# A nanobody on the helical face of a SURP motif

The surface this nanobody covers on its target, a SURP motif domain-containing protein, is formed by helices and an adjoining loop. Phenylalanines and isoleucines make a hydrophobic patch, bordered by charged and polar side chains. All structures and binding changes here are computed predictions, not measurements.

Target sequence: MPSIDVIQTPIEDGKLTTEEVPTTKPSIGIIYPPPEVRNIVDKTASFVARNGPEFENRIRQNEVNNPKFNFLQPTDAYHGYYQHKVEEFKQGRGTL

Starting nanobody: EVQLVESGGGLVQAGGSLRLSCVASGIKDKDSIRAWYRQPPGNERDWVATIIGDFGTYADSVKGRFTVSRDNAKNTLYLQMNSLEPEDTATYYCWDFLNDIWGQGTLVTVSS

Here is the predicted structure of the unmutated complex.
Amino acid sequence: MPSIDVIQTPIEDGKLTTEEVPTTKPSIGIIYPPPEVRNIVDKTASFVARNGPEFENRIRQNEVNNPKFNFLQPTDAYHGYYQHKVEEFKQGRGTL
Amino acid sequence: EVQLVESGGGLVQAGGSLRLSCVASGIKDKDSIRAWYRQPPGNERDWVATIIGDFGTYADSVKGRFTVSRDNAKNTLYLQMNSLEPEDTATYYCWDFLNDIWGQGTLVTVSS
């Protein structure tokens, strides 16, 4: 179980209005990828945060047979981490 | 082992056109995601356009004037720049997403 097993999202300094409420527990579904995978995921998340969901769909379609982009599929172990990073970059809190 | 070499920059009058080329070597994936960035004098490097397969996406400042394309047989990325404005003056860089490799840049100067 993750160390941050909270049913409701924590409230940060009034900046956070909503948190993803998955069908399962928050944070428990986020699997931290190894550095090689993390680098590609973080770069993709930064671009998607900047360019929006149409850009994301194009990457998914173009790279459907590329294992390096498996994290774009909802069933991939790192998909939750990817989504979290996209949200972080949208809020200006992501780092590359 | 991966290299990107830009060319086609130069001096052009406002309203004119240029086509930049970026030849890639040592890249294993010819359909990789690639992008154009530019760095105006004294400023940060700004995103210009990205190509994914044959799909291009553009910064608002260049949309409708610039077109990114590729020729996979030549492993070459293009940026067609039309209706150039002095604000387009910059060094233009090609970038490969997966390898995180930049070219050396090609200077574009747009005069009034």

Residues are numbered sequentially along each chain, not by an antibody scheme. Each candidate is made from the best design so far, called the parent, and compared with it.

## The hydrophobic patch

The first candidate combines T50P, F97M and L98W. In the parent, Thr50 of CDR2 rests on target Phe55, and Leu98 of CDR3 on target Phe69. Binder Phe97 lies against the target's Lys43, Thr44, Phe47 and Phe69, with a backbone hydrogen bond to Lys43. The predicted outcome is a less stable complex. No reliable pose emerges, and the mutations cannot be judged separately. Proline may disturb the backbone, methionine gives up an aromatic ring, and tryptophan may crowd its neighbours.

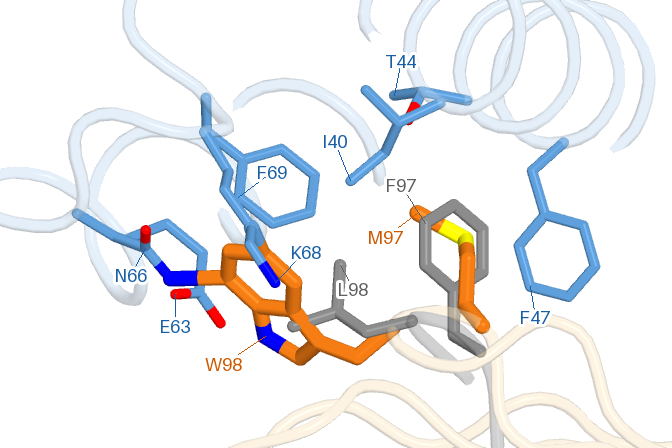
F97M and L98W near target Ile40, Thr44, Phe47 and Phe69, with old side chains in gray, new ones in orange and target residues in blue. The close-ups each come from a single predicted structure, whose polar contacts are dashed; some don't hold up in repeat predictions, and the text doesn't count them.

The next candidate carries I33R, I52A and L98M. Ile33 of CDR1 contacts target Ile59, Ile52 of CDR2 sits among the target's Phe55, Arg58, Ile59 and Asn62, and Leu98 meets target Phe69. The change is predicted to hurt binding badly, and the nanobody cannot be placed with confidence. A charge against hydrophobic surface and a cavity left by alanine are both plausible causes, though neither is isolated.

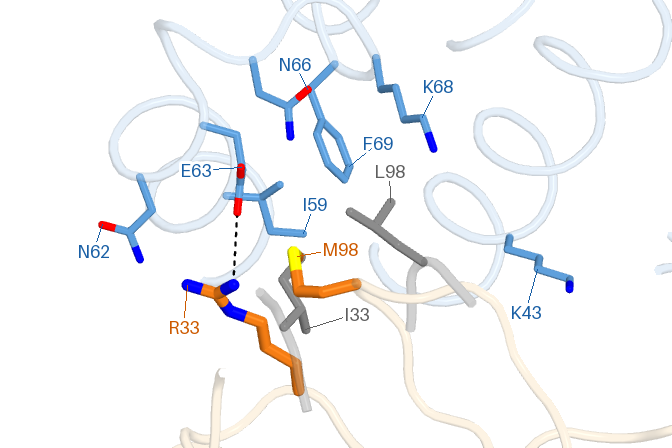
L98M and I33R, with target residues including Ile59, Asn62, Glu63 and Phe69.

## CDR2 and the helix bearing target Arg58

I52W alone puts the largest aromatic side chain where isoleucine meets target Phe55, Arg58, Ile59 and Asn62. The mutation is computed to be strongly unfavorable. The candidate has no dependable pose, probably because the indole is too large for this space.

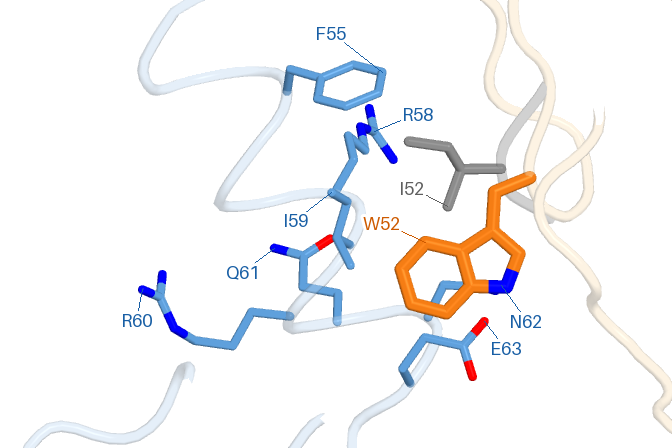
I52W laid onto the parent's pose, among target Phe55, Arg58, Ile59 and Asn62.

F55L alters the binder's own Phe55, a CDR2 residue lying against target Arg58. It is predicted to destabilize the complex greatly, and the binding geometry becomes uncertain. A flat ring can stack on arginine and attract its charge through a cation–π interaction. Leucine cannot, which suggests that hydrophobicity alone is insufficient here.

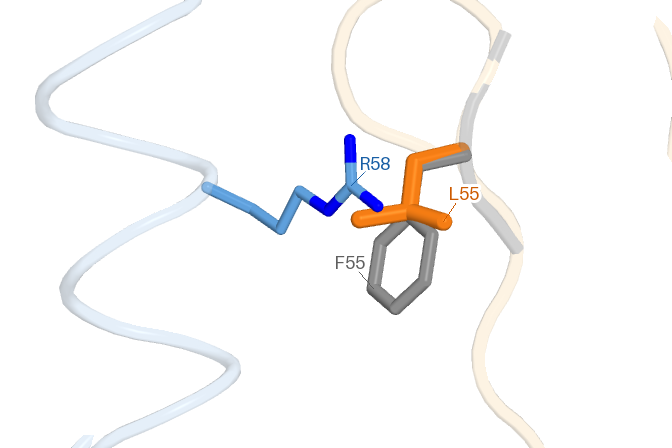
F55L superimposed on the parent's pose, beside target Arg58.

## Around target Asn62

S32G removes a CDR1 side chain that only grazes target Glu63. The change is predicted to help binding, and this candidate becomes the parent. Gly32 lightly brushes target Asn62 and Glu63, while binder Thr57, elsewhere, gains packing and a hydrogen bond with target Asn51. The local contacts hardly explain the gain, but glycine's backbone freedom may let the loops settle better.

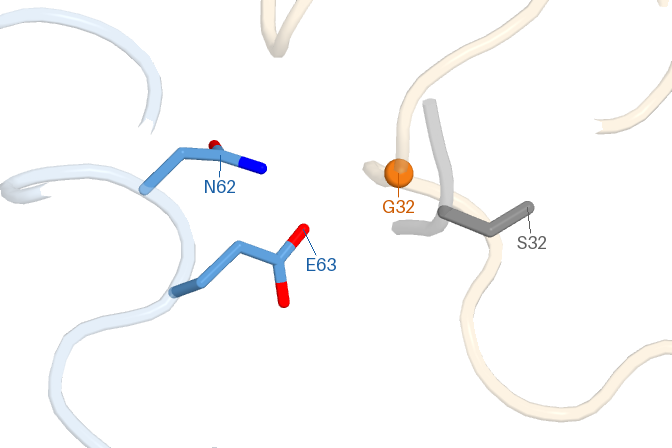
S32G beside target Asn62 and Glu63.

G53V adds a branched side chain to a CDR2 glycine in faint contact with target Asn62. The prediction is strongly unfavorable. Val53 does press against that asparagine, and binder Asp100 gains a salt bridge to target Lys43, but the backbone hydrogen bond from binder Phe97 to that lysine disappears. The added bulk may shift the nanobody, at a cost the new contacts do not repay.

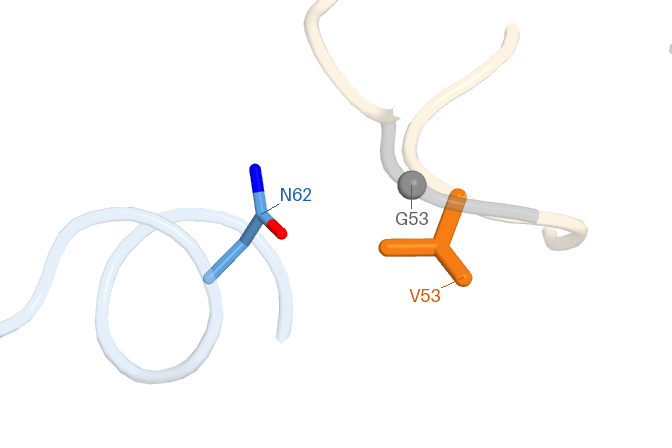
G53V next to target Asn62.

I52V trims one carbon from the side chain that touches target Phe55, Arg58, Ile59 and Asn62. The modelled outcome is a more stable complex, so the mutation joins S32G in the parent. Valine keeps all four partners. The site seems to be a tight one, where a slightly shorter branched residue fits with less strain.

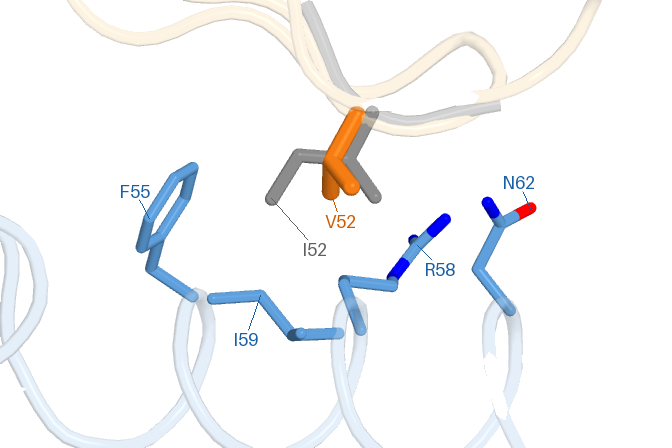
I52V among target Phe55, Arg58, Ile59 and Asn62.

## The basic rim and target Ile59

F55R, L98M and D100R come together. In the current parent, binder Phe55 lies against the target's Glu54, Phe55 and Arg58, Leu98 contacts target Phe69, and Asp100 of CDR3 just reaches target Lys43. The combination is expected to hurt binding severely, and it yields no trustworthy pose. Both new arginines would sit near positive target residues, so repulsion is a reasonable guess, although the lost ring or the methionine could also contribute.

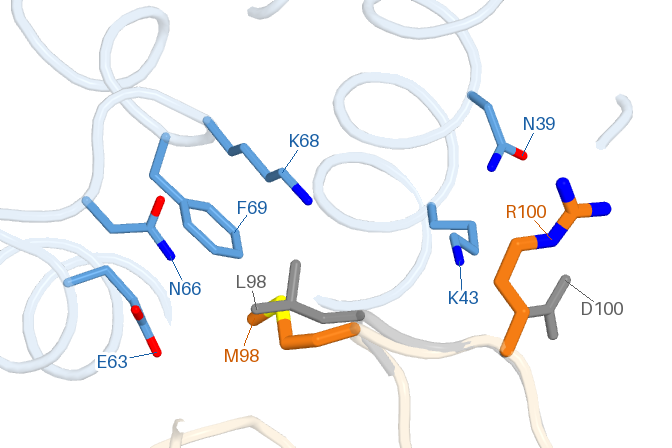
L98M and D100R laid onto the parent's pose, near target Lys43, Lys68 and Phe69.

V52F places a ring where valine meets target Phe55, Arg58, Ile59 and Asn62. It is computed to be highly unfavorable, with no well-defined arrangement of the two proteins. Taken with the tryptophan result, this points to a size limit at position 52.

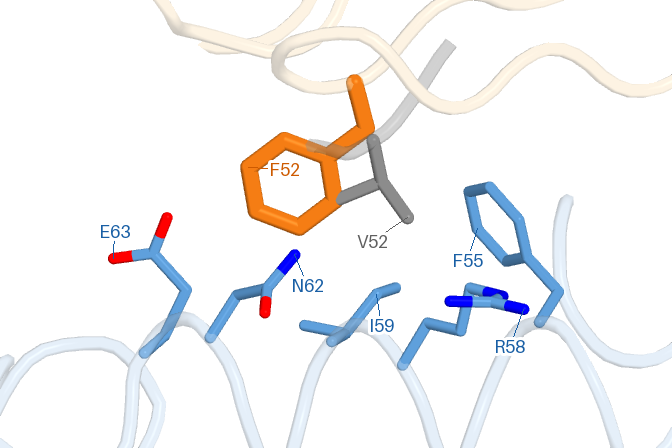
V52F with target Phe55, Arg58, Ile59, Asn62 and Glu63.

I33V shortens a CDR1 residue that now spans target Ile59 and Phe69. The mutation is predicted to destabilize the complex greatly. Val33 keeps Ile59 but no longer reaches Phe69, and binder Leu98 loses that ring too. As with G53V, the binder's Phe97 gives up its backbone hydrogen bond to target Lys43, while its Asp100 gains a salt bridge there. Isoleucine's extra carbon apparently helps seat both CDR1 and CDR3, so the trim that suits position 52 does not transfer.

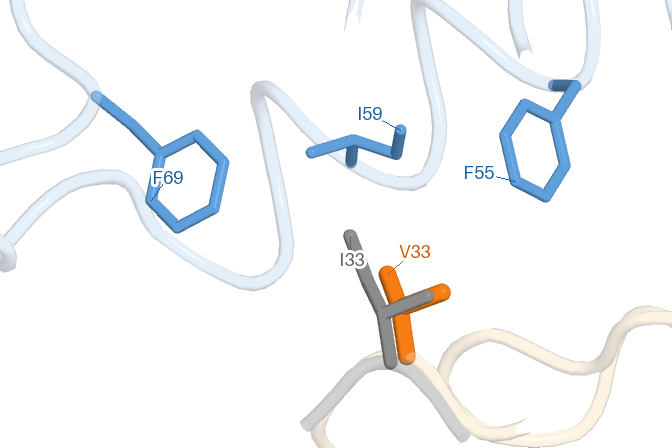
I33V beside target Phe55, Ile59 and Phe69.

## From target Asn51 to the CDR3 site

The next candidate joins F55Y, T57V and N99T. Binder Phe55 covers the target's Glu54, Phe55 and Arg58. Thr57 of CDR2 touches target Asn51 and Phe55, hydrogen-bonding to the former, while Asn99 of CDR3 has no lasting target contact. Together the changes are predicted to help binding, and all three pass into the parent.

Tyr55 and Val57 keep their predecessors' packing partners, though valine cannot make the side-chain hydrogen bond. Elsewhere, framework Trp47 gains contact with target Phe47, and binder Leu98 with target Ile40. Retaining a ring at 55 while extending the hydrophobic packing may explain the gain, but no single mutation can take the credit.

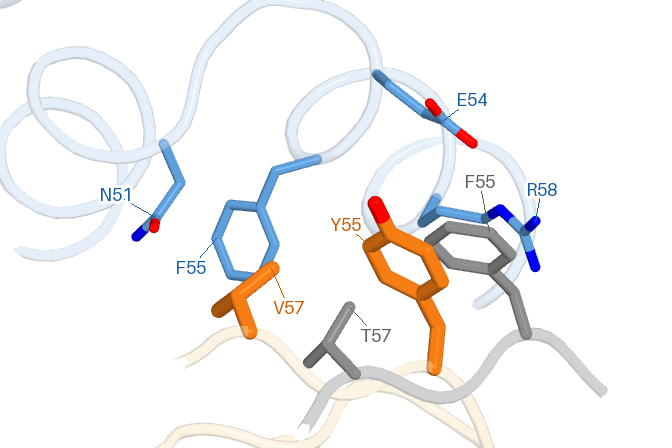
F55Y and T57V against target Asn51, Glu54, Phe55 and Arg58.

D31E, V57N and F97Y alter all three CDRs. Asp31 has a backbone hydrogen bond to target Asn62, and Val57 rests on target Asn51 and Phe55. Phe97 is surrounded by the target's Ile40, Lys43, Thr44, Phe47 and Phe69, and retains its backbone bond to Lys43. The set is predicted to be strongly unfavorable, and no convincing pose results. Burying a tyrosine hydroxyl in that largely nonpolar site could be costly, but the other two mutations may share responsibility.

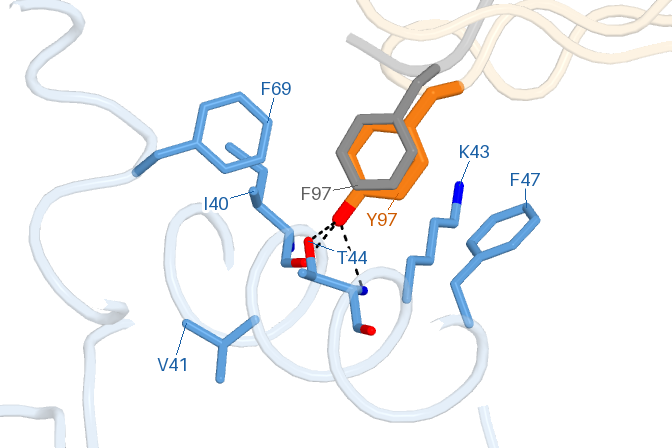
F97Y among target Ile40, Lys43, Thr44, Phe47 and Phe69.

## CDR1 and the polar edge

D29K reverses the charge of a CDR1 aspartate that sits close to the likewise negative target Glu63. The predicted stability of the complex is about unchanged, and the parent stays. Lys29 lies against Glu63 and forms a salt bridge with it, while binder Leu98 loses target Ile40. An exposed ion pair may earn little in competition with water, or the lost packing may offset it.

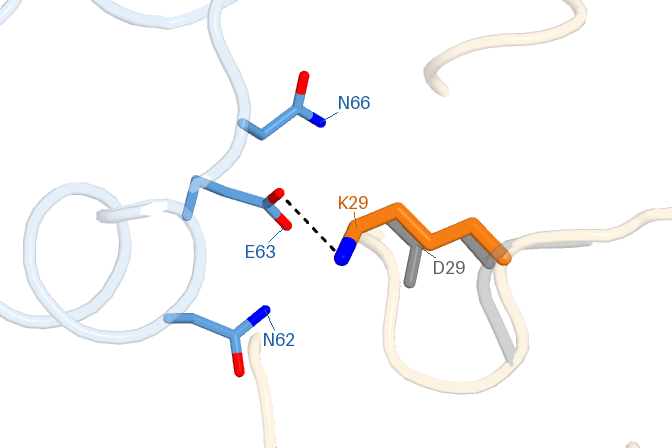
D29K near target Asn62, Glu63 and Asn66.

K28T, D29H and V57T follow. Lys28 of CDR1 has no persistent target partner, Asp29 faces target Glu63, and Val57 touches target Asn51 and Phe55. The change is computed to be roughly neutral for binding and is not kept. His29 contacts and hydrogen-bonds to target Glu63, and Thr57 recovers its bond to target Asn51. Meanwhile, binder Trp47 and Leu98 lose target Phe47 and Ile40, respectively. Polar gains and hydrophobic losses may cancel.

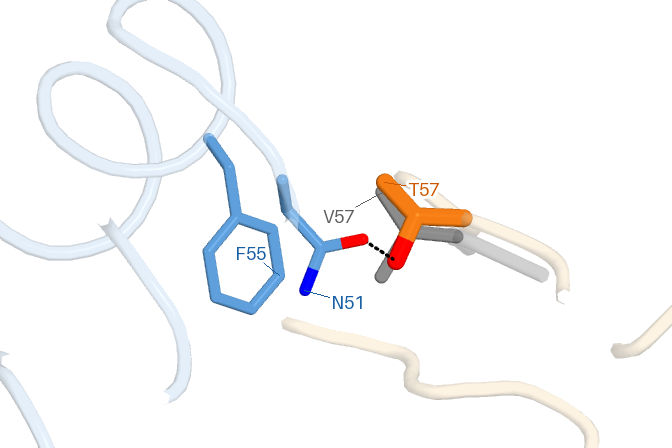
V57T beside target Asn51 and Phe55.

D31N neutralizes the binder aspartate that has a backbone hydrogen bond to target Asn62. It has essentially no predicted effect, so the parent is retained. Asn31 preserves that bond and adds another to the same residue, which perhaps only replaces a bond to water.

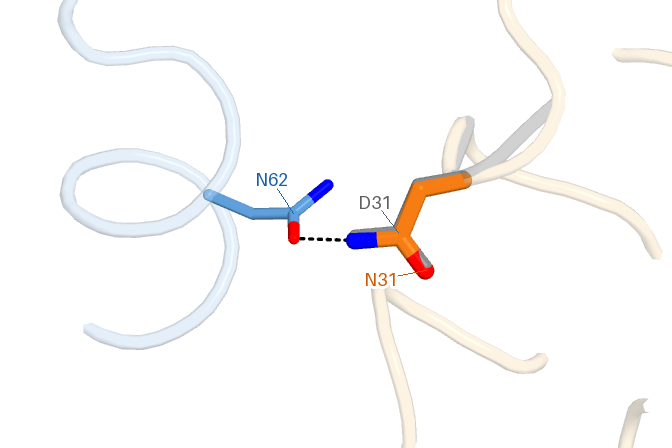
D31N next to target Asn62.

D29N, D31N and V57T together change the aspartate near target Glu63, the aspartate bonded to target Asn62, and the valine on target Asn51 and Phe55. The modelled complex is about as stable as before, and the mutations are not adopted. Asn29 skims target Glu63 and Asn66, while Asn31 and Thr57 add hydrogen bonds to target Asn62 and Asn51. Binder Trp47 and Leu98 again lose target Phe47 and Ile40. That loss accompanies both returns to threonine, but also D29K, so these contacts may simply be easy to disturb.

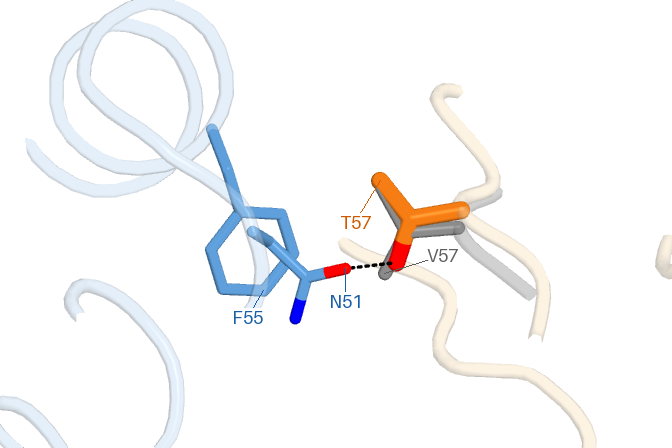
V57T with target Asn51 and Phe55.

## The interface as a whole

The best design carries S32G, I52V, F55Y, T57V and N99T. It is predicted to bind far better than the starting nanobody, and its interface is modelled with confidence.

Final sequence: EVQLVESGGGLVQAGGSLRLSCVASGIKDKDGIRAWYRQPPGNERDWVATIVGDYGVYADSVKGRFTVSRDNAKNTLYLQMNSLEPEDTATYYCWDFLTDIWGQGTLVTVSS

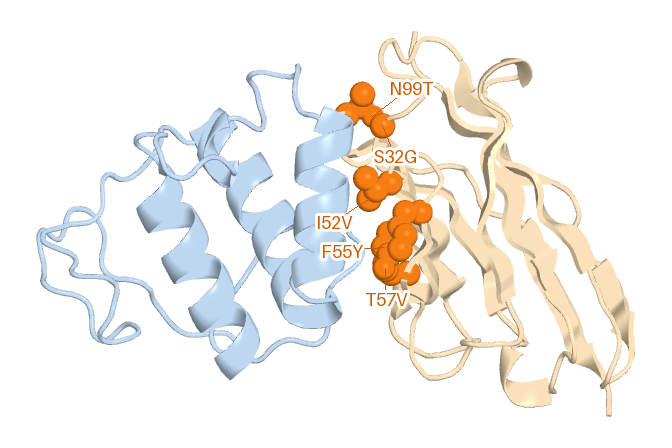
The whole final complex, with the target in pale blue, the binder in pale orange and the side chains that differ from the start as orange spheres.

The predictions favor a closely fitted hydrophobic cover for the target's Phe47, Phe55, Ile59 and Phe69. In CDR3, that means Phe97 with its backbone hydrogen bond to target Lys43, flanked by Trp95 and Leu98 and supported by binder Trp47 and Thr50, though none of these is mutated alone. In CDR1, they favor glycine at 32 and the full reach of isoleucine at 33. In CDR2, they favor a compact valine at 52, glycine at 53 and an aromatic ring at 55 against target Arg58, with valine or threonine tolerated at 57.

The predictions disfavor aromatic bulk at binder position 52, valine at 33 or 53, and leucine at 55. Arginines facing the hydrophobic patch or basic rim are also suspect, although they appear only in combinations. Extra hydrogen bonds and salt bridges from positions 29 and 31 bring no clear computed gain, so side-chain size and shape over the patch deserve attention first.